# Shaping a nanobody against a Treponema acyltransferase

The target is an acyltransferase from Treponema.

Target sequence: MRSHRSEYKFKRIFIHFFRPLIENCVFISGFQRAKLFRLIGYKNIGKEVFLGCNAIVCKGVKIGKNCIVGAGSVVTKNLEENSVYAGVPAKKVGEHIL

Starting nanobody, numbered sequentially along the chain: QVQLVETGGGLVQAGGSLRLSCVASGGGAMLLTMGWFRQAPGKERDFVAGIDLVFDRTYYQDSVKGRFTISRDNAKNTVYLQMNSLKPEDTAVYYCKARVFYTQGPPRVDDVWGRGTLVTVSS

Modelled complex:
Amino acid sequence: MRSHRSEYKFKRIFIHFFRPLIENCVFISGFQRAKLFRLIGYKNIGKEVFLGCNAIVCKGVKIGKNCIVGAGSVVTKNLEENSVYAGVPAKKVGEHIL
Amino acid sequence: QVQLVETGGGLVQAGGSLRLSCVASGGGAMLLTMGWFRQAPGKERDFVAGIDLVFDRTYYQDSVKGRFTISRDNAKNTVYLQMNSLKPEDTAVYYCKARVFYTQGPPRVDDVWGRGTLVTVSS
Repeated sequence: MRSHRSEYKFKRIFIHFFRPLIENCVFISGFQRAKLFRLIGYKNIGKEVFLGCNAIVCKGVKIGKNCIVGAGSVVTKNLEENSVYAGVPAKKVGEHIL
Repeated sequence: QVQLVETGGGLVQAGGSLRLSCVASGGGAMLLTMGWFRQAPGKERDFVAGIDLVFDRTYYQDSVKGRFTISRDNAKNTVYLQMNSLKPEDTAVYYCKARVFYTQGPPRVDDVWGRGTLVTVSS
């Protein structure tokens, strides 16, 4: 019988196997990538986020809604909403507004 | 560098319709938003309609809601403004604007403007 702690460890192992596949998949859009991260447990990624290919999101980082993260970026800090981020480490390079 | 070219302006009777097109060309960039602004003689350039190309959301100034429709053709990097029920107050030069995320070289976000196309609505 699985305990609550056993389920937690299984989820962590599952995330470790699938996260690199999501990060590196060139066949999905940045919108789809962000959605898949939310599904595997990255609950701090806001609605309508675009994660470019090979973007790395550190655990626990909050990404505000309507953000664009450039390909190959490494997100180590919380991201403001309505913004464009790029680089290693990711920094704000502009706003995602009309 | 990204360049924008507007077409479709002209003279039309009040109550008529026009369709503006804005074609974006140039590489090395991601188009974030595109939209239309207009400038009547002696007035400031005002927002008309816009589209978020990443999340496919549209926005309209209140005075044009229900009359104007913004749309896009992703295959052609083109944005359209369908203008119906035109009024003399809609007379202006219409400019296309794009907000662009350049990914080659240092990453940056810039705004790009077209040259404008004149729309004249006669009474």

All structures and outcomes here are computed predictions for the binding interface, not measurements.

## CDR2 and the end of the target chain

Binder Tyr59 rests against Leu98, the last residue of the target chain. Is the Tyr59Lys design predicted to be the better binder?

Prediction: Yes, predicted better, and it becomes the running best. Lys59 still touches target Leu98, although binder Phe47 no longer does. A positive side chain may suit the negative carboxylate at the chain's end, but no such bond is seen.

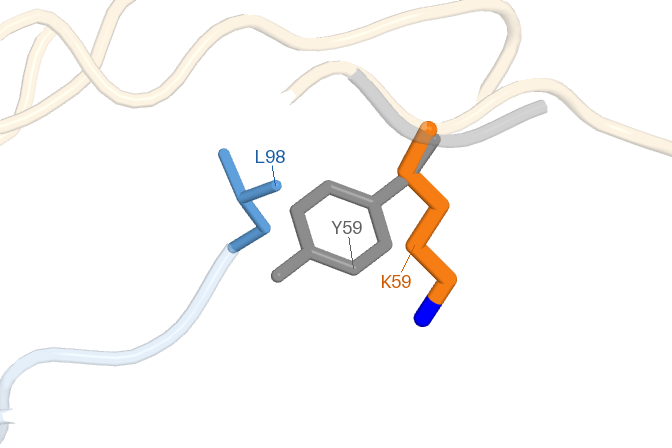
Tyr59Lys beside target Leu98, with the old side chain gray, the new one orange and the target blue. Only one of the repeated predictions is pictured each time, with dashes for its possible hydrogen bonds; a bond that most other predictions lack is treated as absent in the text.

## Around target Ile68 and His96

Binder Leu32 lies against target Ile68 and His96, while binder Arg108 grazes target Val93. How does Leu32Arg + Arg108Glu compare with the running best in predicted affinity?

Prediction: It falls far short and is dropped. The model cannot place this design reliably, so its contacts are unknown. Burying a charge beside a hydrophobic residue is a plausible cause, though the charge reversal at 108 may contribute.

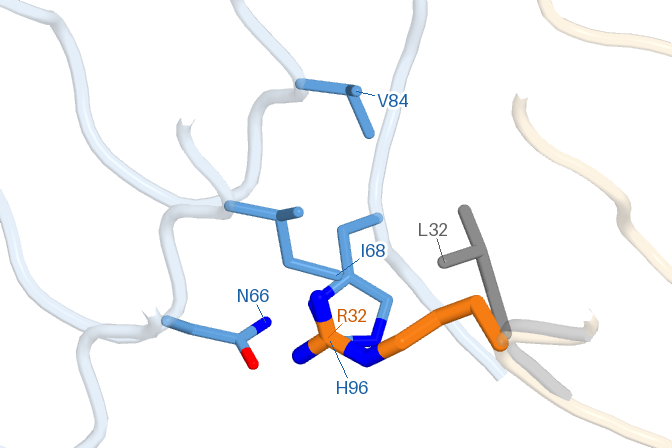
Leu32Arg, overlaid on the earlier design's pose, with target Asn66, Ile68, Val84 and His96.

Binder Asp52 hydrogen-bonds to target His96 and touches Leu98; binder Arg99 bonds to the backbone of target Glu95. Is Asp52Ser + Arg99Asn better, worse or a tie?

Prediction: Worse, so neither swap stays. Ser52 keeps the His96 bond but leaves Leu98, and Asn99 scarcely reaches Glu95. Binder Phe101 loses target Ile68, while binder Arg57 gains a bond to the Leu98 backbone. Shorter reach at either swapped position could explain the decline.

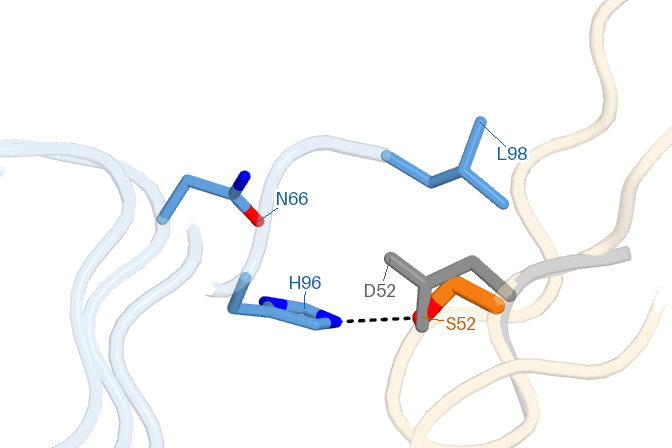
Asp52Ser with target Asn66, His96 and Leu98.

## CDR2 between target Leu98 and Glu48

Binder Ile51 only brushes target Leu98. Would Ile51Val be a stronger or a weaker candidate in the model?

Prediction: Neither; it seems equivalent, and Ile51 stays. Valine is just as peripheral, which probably makes the lost methyl group unimportant. Binder Phe55 picks up target Asn66 without evident benefit.

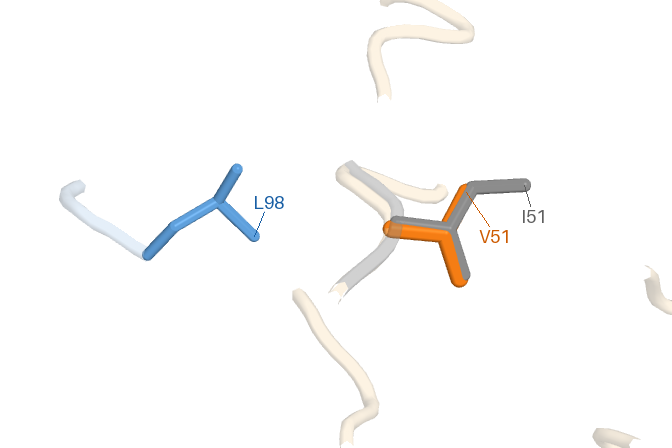
Ile51Val near target Leu98.

Binder Arg57 lies along target Glu48, forms a salt bridge with it and hydrogen-bonds to target Asn66. Is Arg57Lys predicted to bind better?

Prediction: No, predicted comparable, so Arg57 remains. Lys57 keeps only the salt bridge, suggesting that the Asn66 bond is dispensable. Binder Phe55 gains target Asn66 and Ile68, while binder Leu32 loses Ile68.

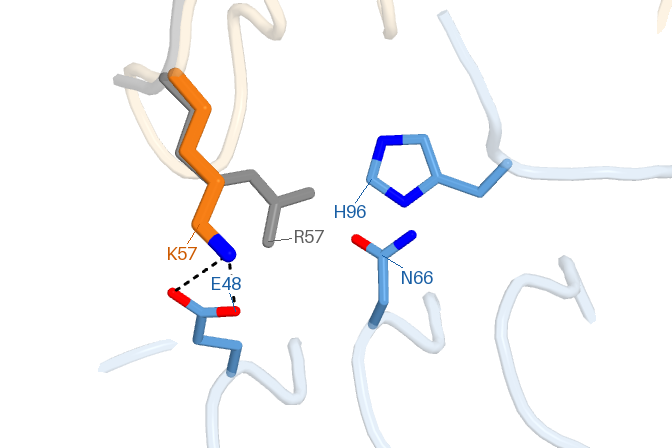
Arg57Lys with target Glu48, Asn66 and His96.

Binder Val54 sits against target Phe50 and Ile68, while binder Arg57 holds target Glu48 and Asn66. How does the predicted affinity of Val54Leu + Arg57Phe compare with the running best?

Prediction: It falls short and is set aside. Leu54 keeps Ile68 but trades Phe50 for target Phe31. Phe57 touches Glu48 but makes neither polar bond, and binder Lys59 loses target Leu98. A nonpolar ring is probably a poor partner for the acid, though the larger leucine may share the blame.

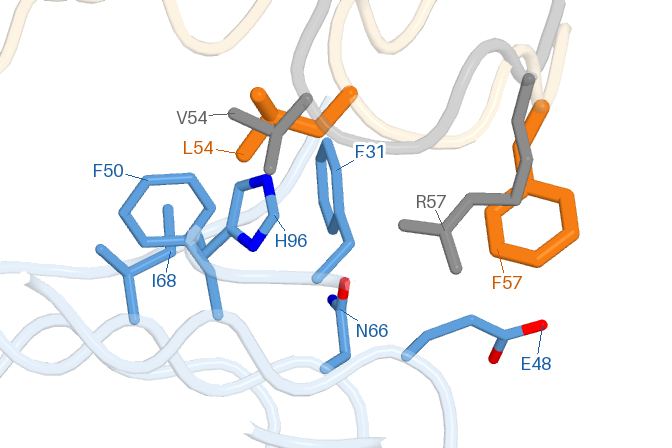
Val54Leu + Arg57Phe with target Phe31, Glu48, Phe50, Asn66 and Ile68.

## Packing along the target's strands and tail

Binder Thr33 touches target Leu98. Does Thr33Leu count as better, worse or a tie?

Prediction: A tie, and Thr33 stays. Leu33 reaches target His96 as well as Leu98, and binder Lys59 gains a hydrogen bond to the Leu98 backbone. The contacts do not explain why these additions bring no gain.

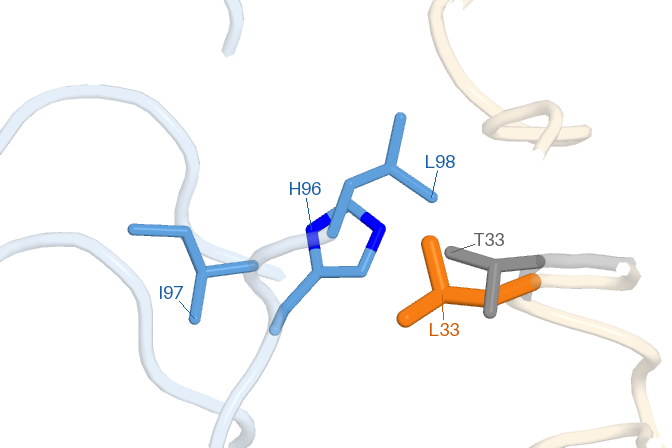
Thr33Leu with target His96, Ile97 and Leu98.

Binder Val109 covers target Val84, Val93 and Gly94, and binder Arg57 bonds to target Glu48 and Asn66. Is Arg57Asn + Val109Leu expected to bind more strongly or more weakly?

Prediction: Neither; it seems equivalent and is not kept. Leu109 covers the same patch, Asn57 hydrogen-bonds to Glu48, and binder Phe55 adds target Asn66 and Ile68. A neutral polar partner for Glu48 may be able to replace the salt bridge.

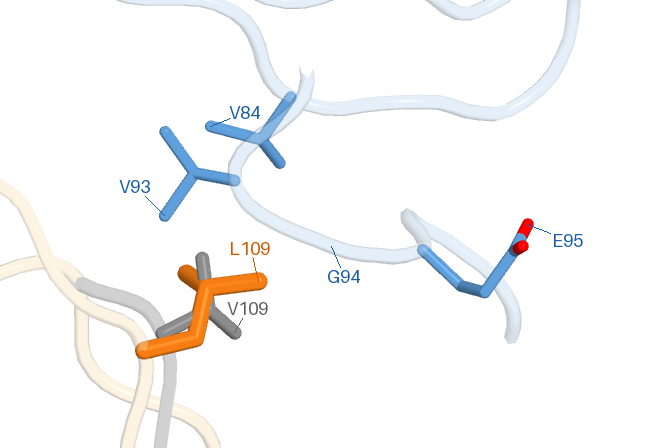
Val109Leu with target Val84, Val93, Gly94 and Glu95.

Binder Val54 meets target Phe50 and Ile68, whereas binder Arg108 hardly reaches target Val93. Is Val54Ile + Arg108Tyr predicted to be the better binder?

Prediction: No, predicted comparable, and the running best stands. Ile54 keeps both partners, perhaps because it branches like valine, and Tyr108 remains marginal. Target Ile68 gains binder Phe55 and loses binder Leu32.

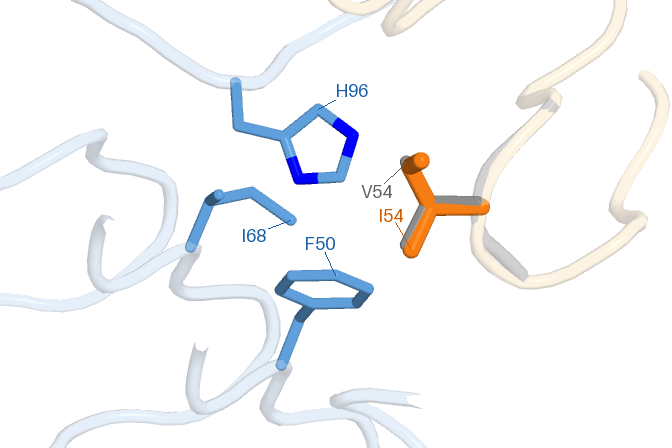
Val54Ile with target Phe50, Ile68 and His96.

## Beside the target's terminal backbone

Binder Thr58 makes only glancing contact with target Leu98. How does Thr58Asn compare in computed affinity?

Prediction: It matches the running best closely and is not adopted. Asn58 is equally marginal, so this exchange of small polar residues probably matters little to the target.

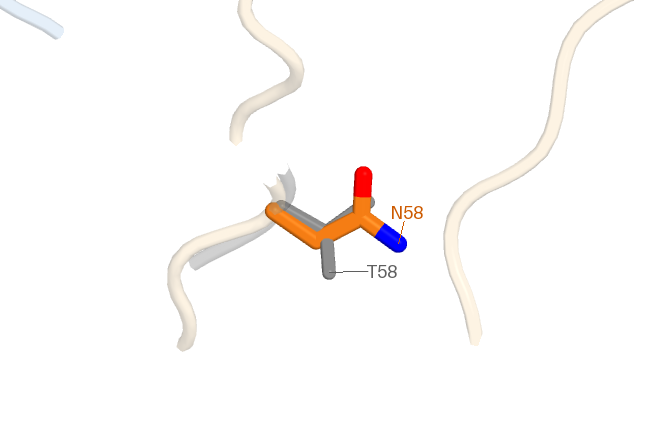
Thr58Asn, with no target residue near enough to draw.

Binder Lys59 leans on target Leu98. Is Lys59Arg better, worse or a tie?

Prediction: A tie, leaving lysine in place. Arg59 keeps the contact and adds a hydrogen bond to the Leu98 backbone. Either long, positive side chain seems to suit the chain's end.

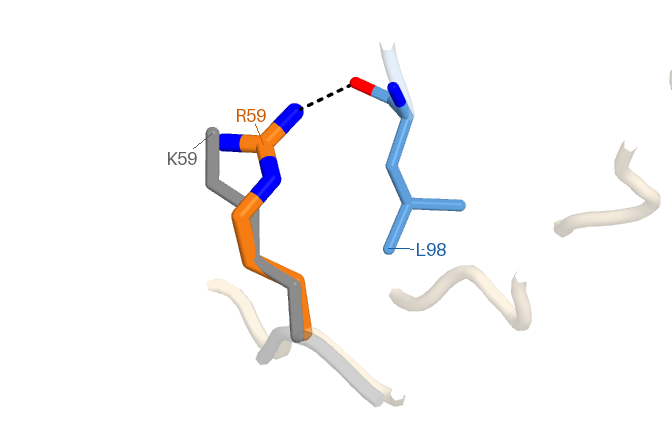
Lys59Arg beside target Leu98.

Binder Arg99 hydrogen-bonds to the backbone of target Glu95. Would Arg99His make a stronger or a weaker predicted binder?

Prediction: Neither; it seems equivalent, and Arg99 stays. His99 preserves the bond, and binder Phe55 gains target Ile68. Reaching that backbone may matter more than carrying a full positive charge.

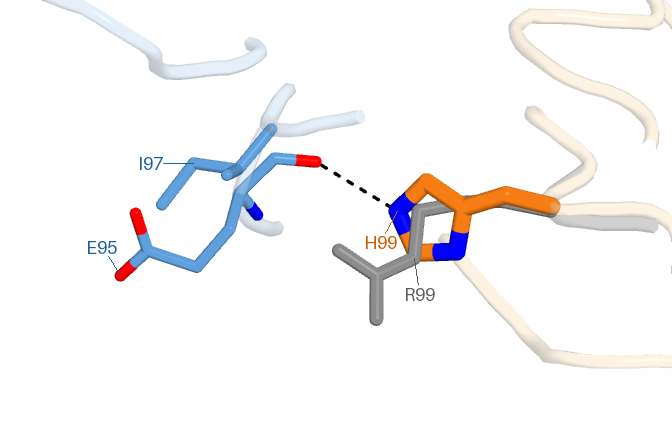
Arg99His with target Glu95 and Ile97.

## CDR1 and CDR2 around target Asn66 and His96

Binder Leu32 contacts target Ile68 and His96, and binder Arg57 engages target Glu48 and Asn66. Is Leu32Phe + Arg57Tyr predicted to bind better?

Prediction: No, predicted far worse, and both swaps are discarded. Phe32 keeps its partners and adds target Val84, but binder Val54 and Phe101 both lose Ile68. Tyr57 keeps the Asn66 bond and touches target Leu98 while abandoning Glu48. The ring at 32 may crowd its neighbors off Ile68, an effect that cannot be separated from the change at 57.

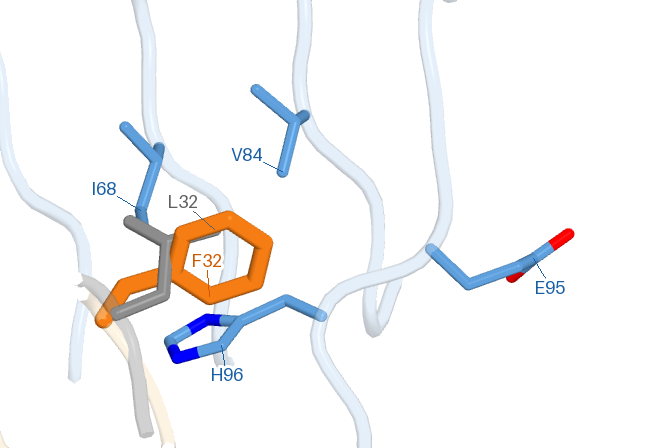
Leu32Phe with target Ile68, Val84, Glu95 and His96.

Binder Asp52 bonds to target His96 and rests on Leu98. How does Asp52Gln compare in modelled affinity?

Prediction: It closely matches the running best, which is unchanged. Gln52 bonds to the His96 backbone and keeps Leu98, while binder Phe55 adds target Asn66 and Ile68. A negative charge at 52 appears unnecessary.

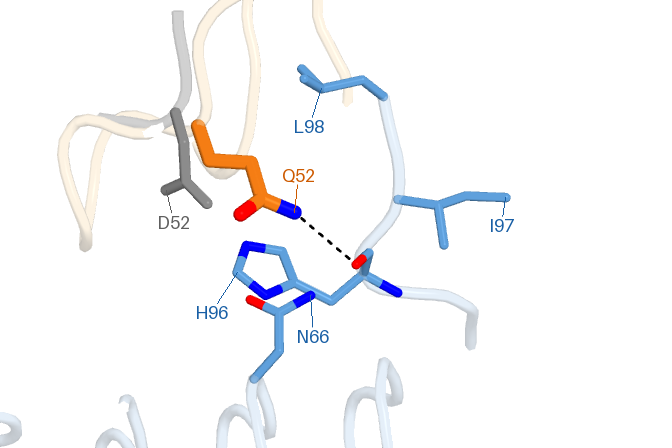
Asp52Gln with target Asn66, His96, Ile97 and Leu98.

Binder Ile51 sits just within reach of target Leu98. Is Ile51Met better, worse or a tie?

Prediction: A tie, so isoleucine remains. Flexible methionine also merely skims Leu98, again suggesting that this position contributes little directly.

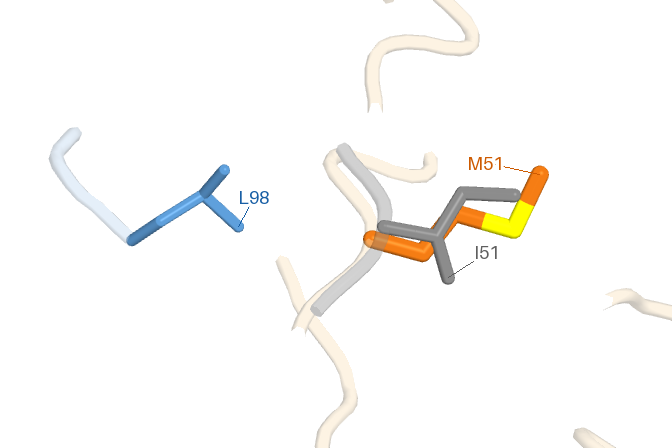
Ile51Met near target Leu98.

Binder Phe55 spreads over target Phe31, Glu48, Val49 and His96, and binder Arg99 bonds to the backbone of target Glu95. Would Phe55Ser + Arg99Tyr be a stronger or a weaker candidate in the model?

Prediction: Neither; it seems equivalent and is not carried forward. Ser55 only grazes Phe31 and Glu48, while Tyr99 keeps the backbone bond and also lies against Glu95. Binder Val54 gains Phe31, but binder Arg57 loses its bond to target Asn66 and binder Val109 loses target Gly94. The gains may offset the missing ring, or Phe55 may matter less than its contacts suggest.

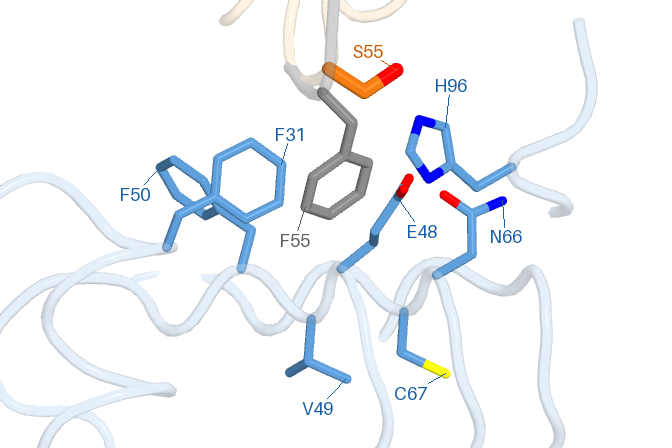
Phe55Ser with target Phe31, Glu48, Val49, Phe50 and His96.

Binder Asp52 hydrogen-bonds to target His96 and touches target Leu98, which binder Thr58 just brushes. Is Asp52Tyr + Thr58Glu predicted to be the better binder?

Prediction: Yes, predicted better, and both swaps join Lys59 in the running best. Tyr52 lies across target Asn66, His96, Ile97 and Leu98, while Glu58 has no consistent target contact. Binder Phe47 regains Leu98, and binder Phe55 adds target Asn66 and Ile68. Broad aromatic packing is a plausible reason, although this design cannot separate the two swaps.

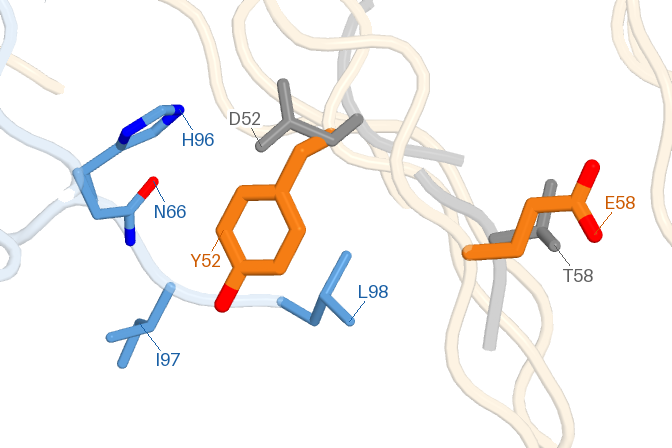
Asp52Tyr + Thr58Glu with target Asn66, His96, Ile97 and Leu98.

Binder Tyr52 now spans target Asn66, His96, Ile97 and Leu98. How does Tyr52Thr compare with the running best in predicted affinity?

Prediction: It falls short, so tyrosine stays. Thr52 reaches only Leu98. Binder Phe47 loses Leu98, binder Arg57 its Asn66 bond, and binder Arg99 its contact with Ile97. With Glu58 unchanged, the decline traces to position 52, where the ring probably both covers the target's tail and supports neighboring contacts.

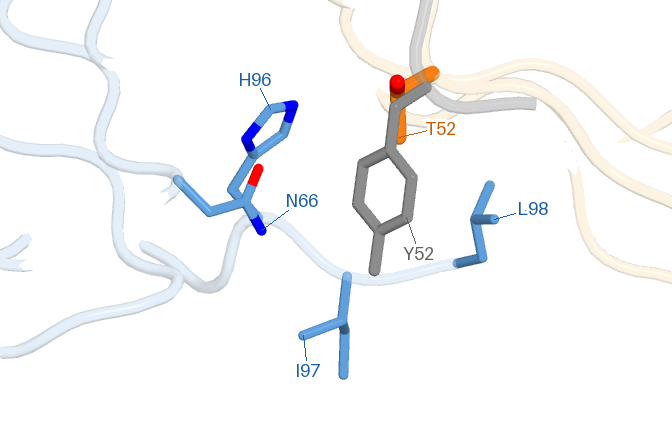
Tyr52Thr with target Asn66, His96, Ile97 and Leu98.

## The whole interface

The best design overall carries Asp52Tyr + Thr58Glu + Tyr59Lys. It is predicted to bind better than the starting nanobody, and its interface is modelled with confidence.

Final sequence: QVQLVETGGGLVQAGGSLRLSCVASGGGAMLLTMGWFRQAPGKERDFVAGIYLVFDREKYQDSVKGRFTISRDNAKNTVYLQMNSLKPEDTAVYYCKARVFYTQGPPRVDDVWGRGTLVTVSS

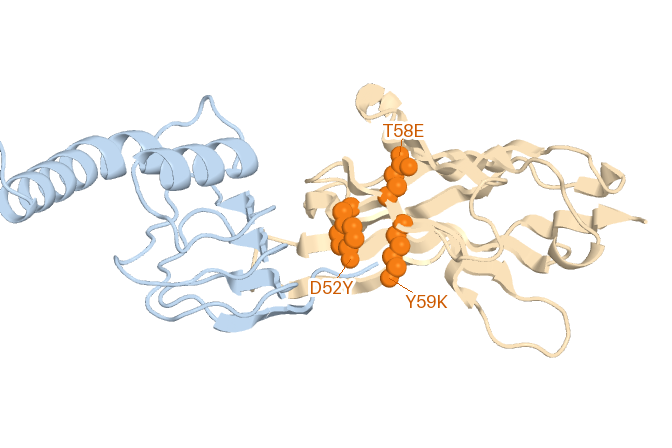
The final complex, with the target pale blue, the binder pale orange and the side chains from Asp52Tyr + Thr58Glu + Tyr59Lys as orange spheres.

The predictions favor a binder that covers the target's hydrophobic strands and holds its tail. Binder Met30, Leu32, Val54 and Phe55 cover the area around target Phe50 and Ile68, while binder Phe101, Pro107 and Val109 cover the area around target Val84 and Ala86. Of these binder residues, Met30, Phe101 and Pro107 are never swapped, so their importance rests on contacts alone.

At the tail, the favored binder residues are a broad aromatic tyrosine at 52 and lysine or arginine at 59. The latter preference may depend on the target chain really ending at Leu98. Binder position 57 appears to need a polar partner for target Glu48, such as arginine, lysine or asparagine. Position 99 seems to need a side chain that bonds to the backbone of target Glu95, as arginine, histidine and tyrosine do.

The predictions discourage small residues at binder position 52, arginine or phenylalanine at 32, aromatic rings at 57 and asparagine at 99, though only threonine at 52 is tested alone. The single swaps at peripheral positions 51 and 58 change little, and extra contacts by themselves do not guarantee a better prediction.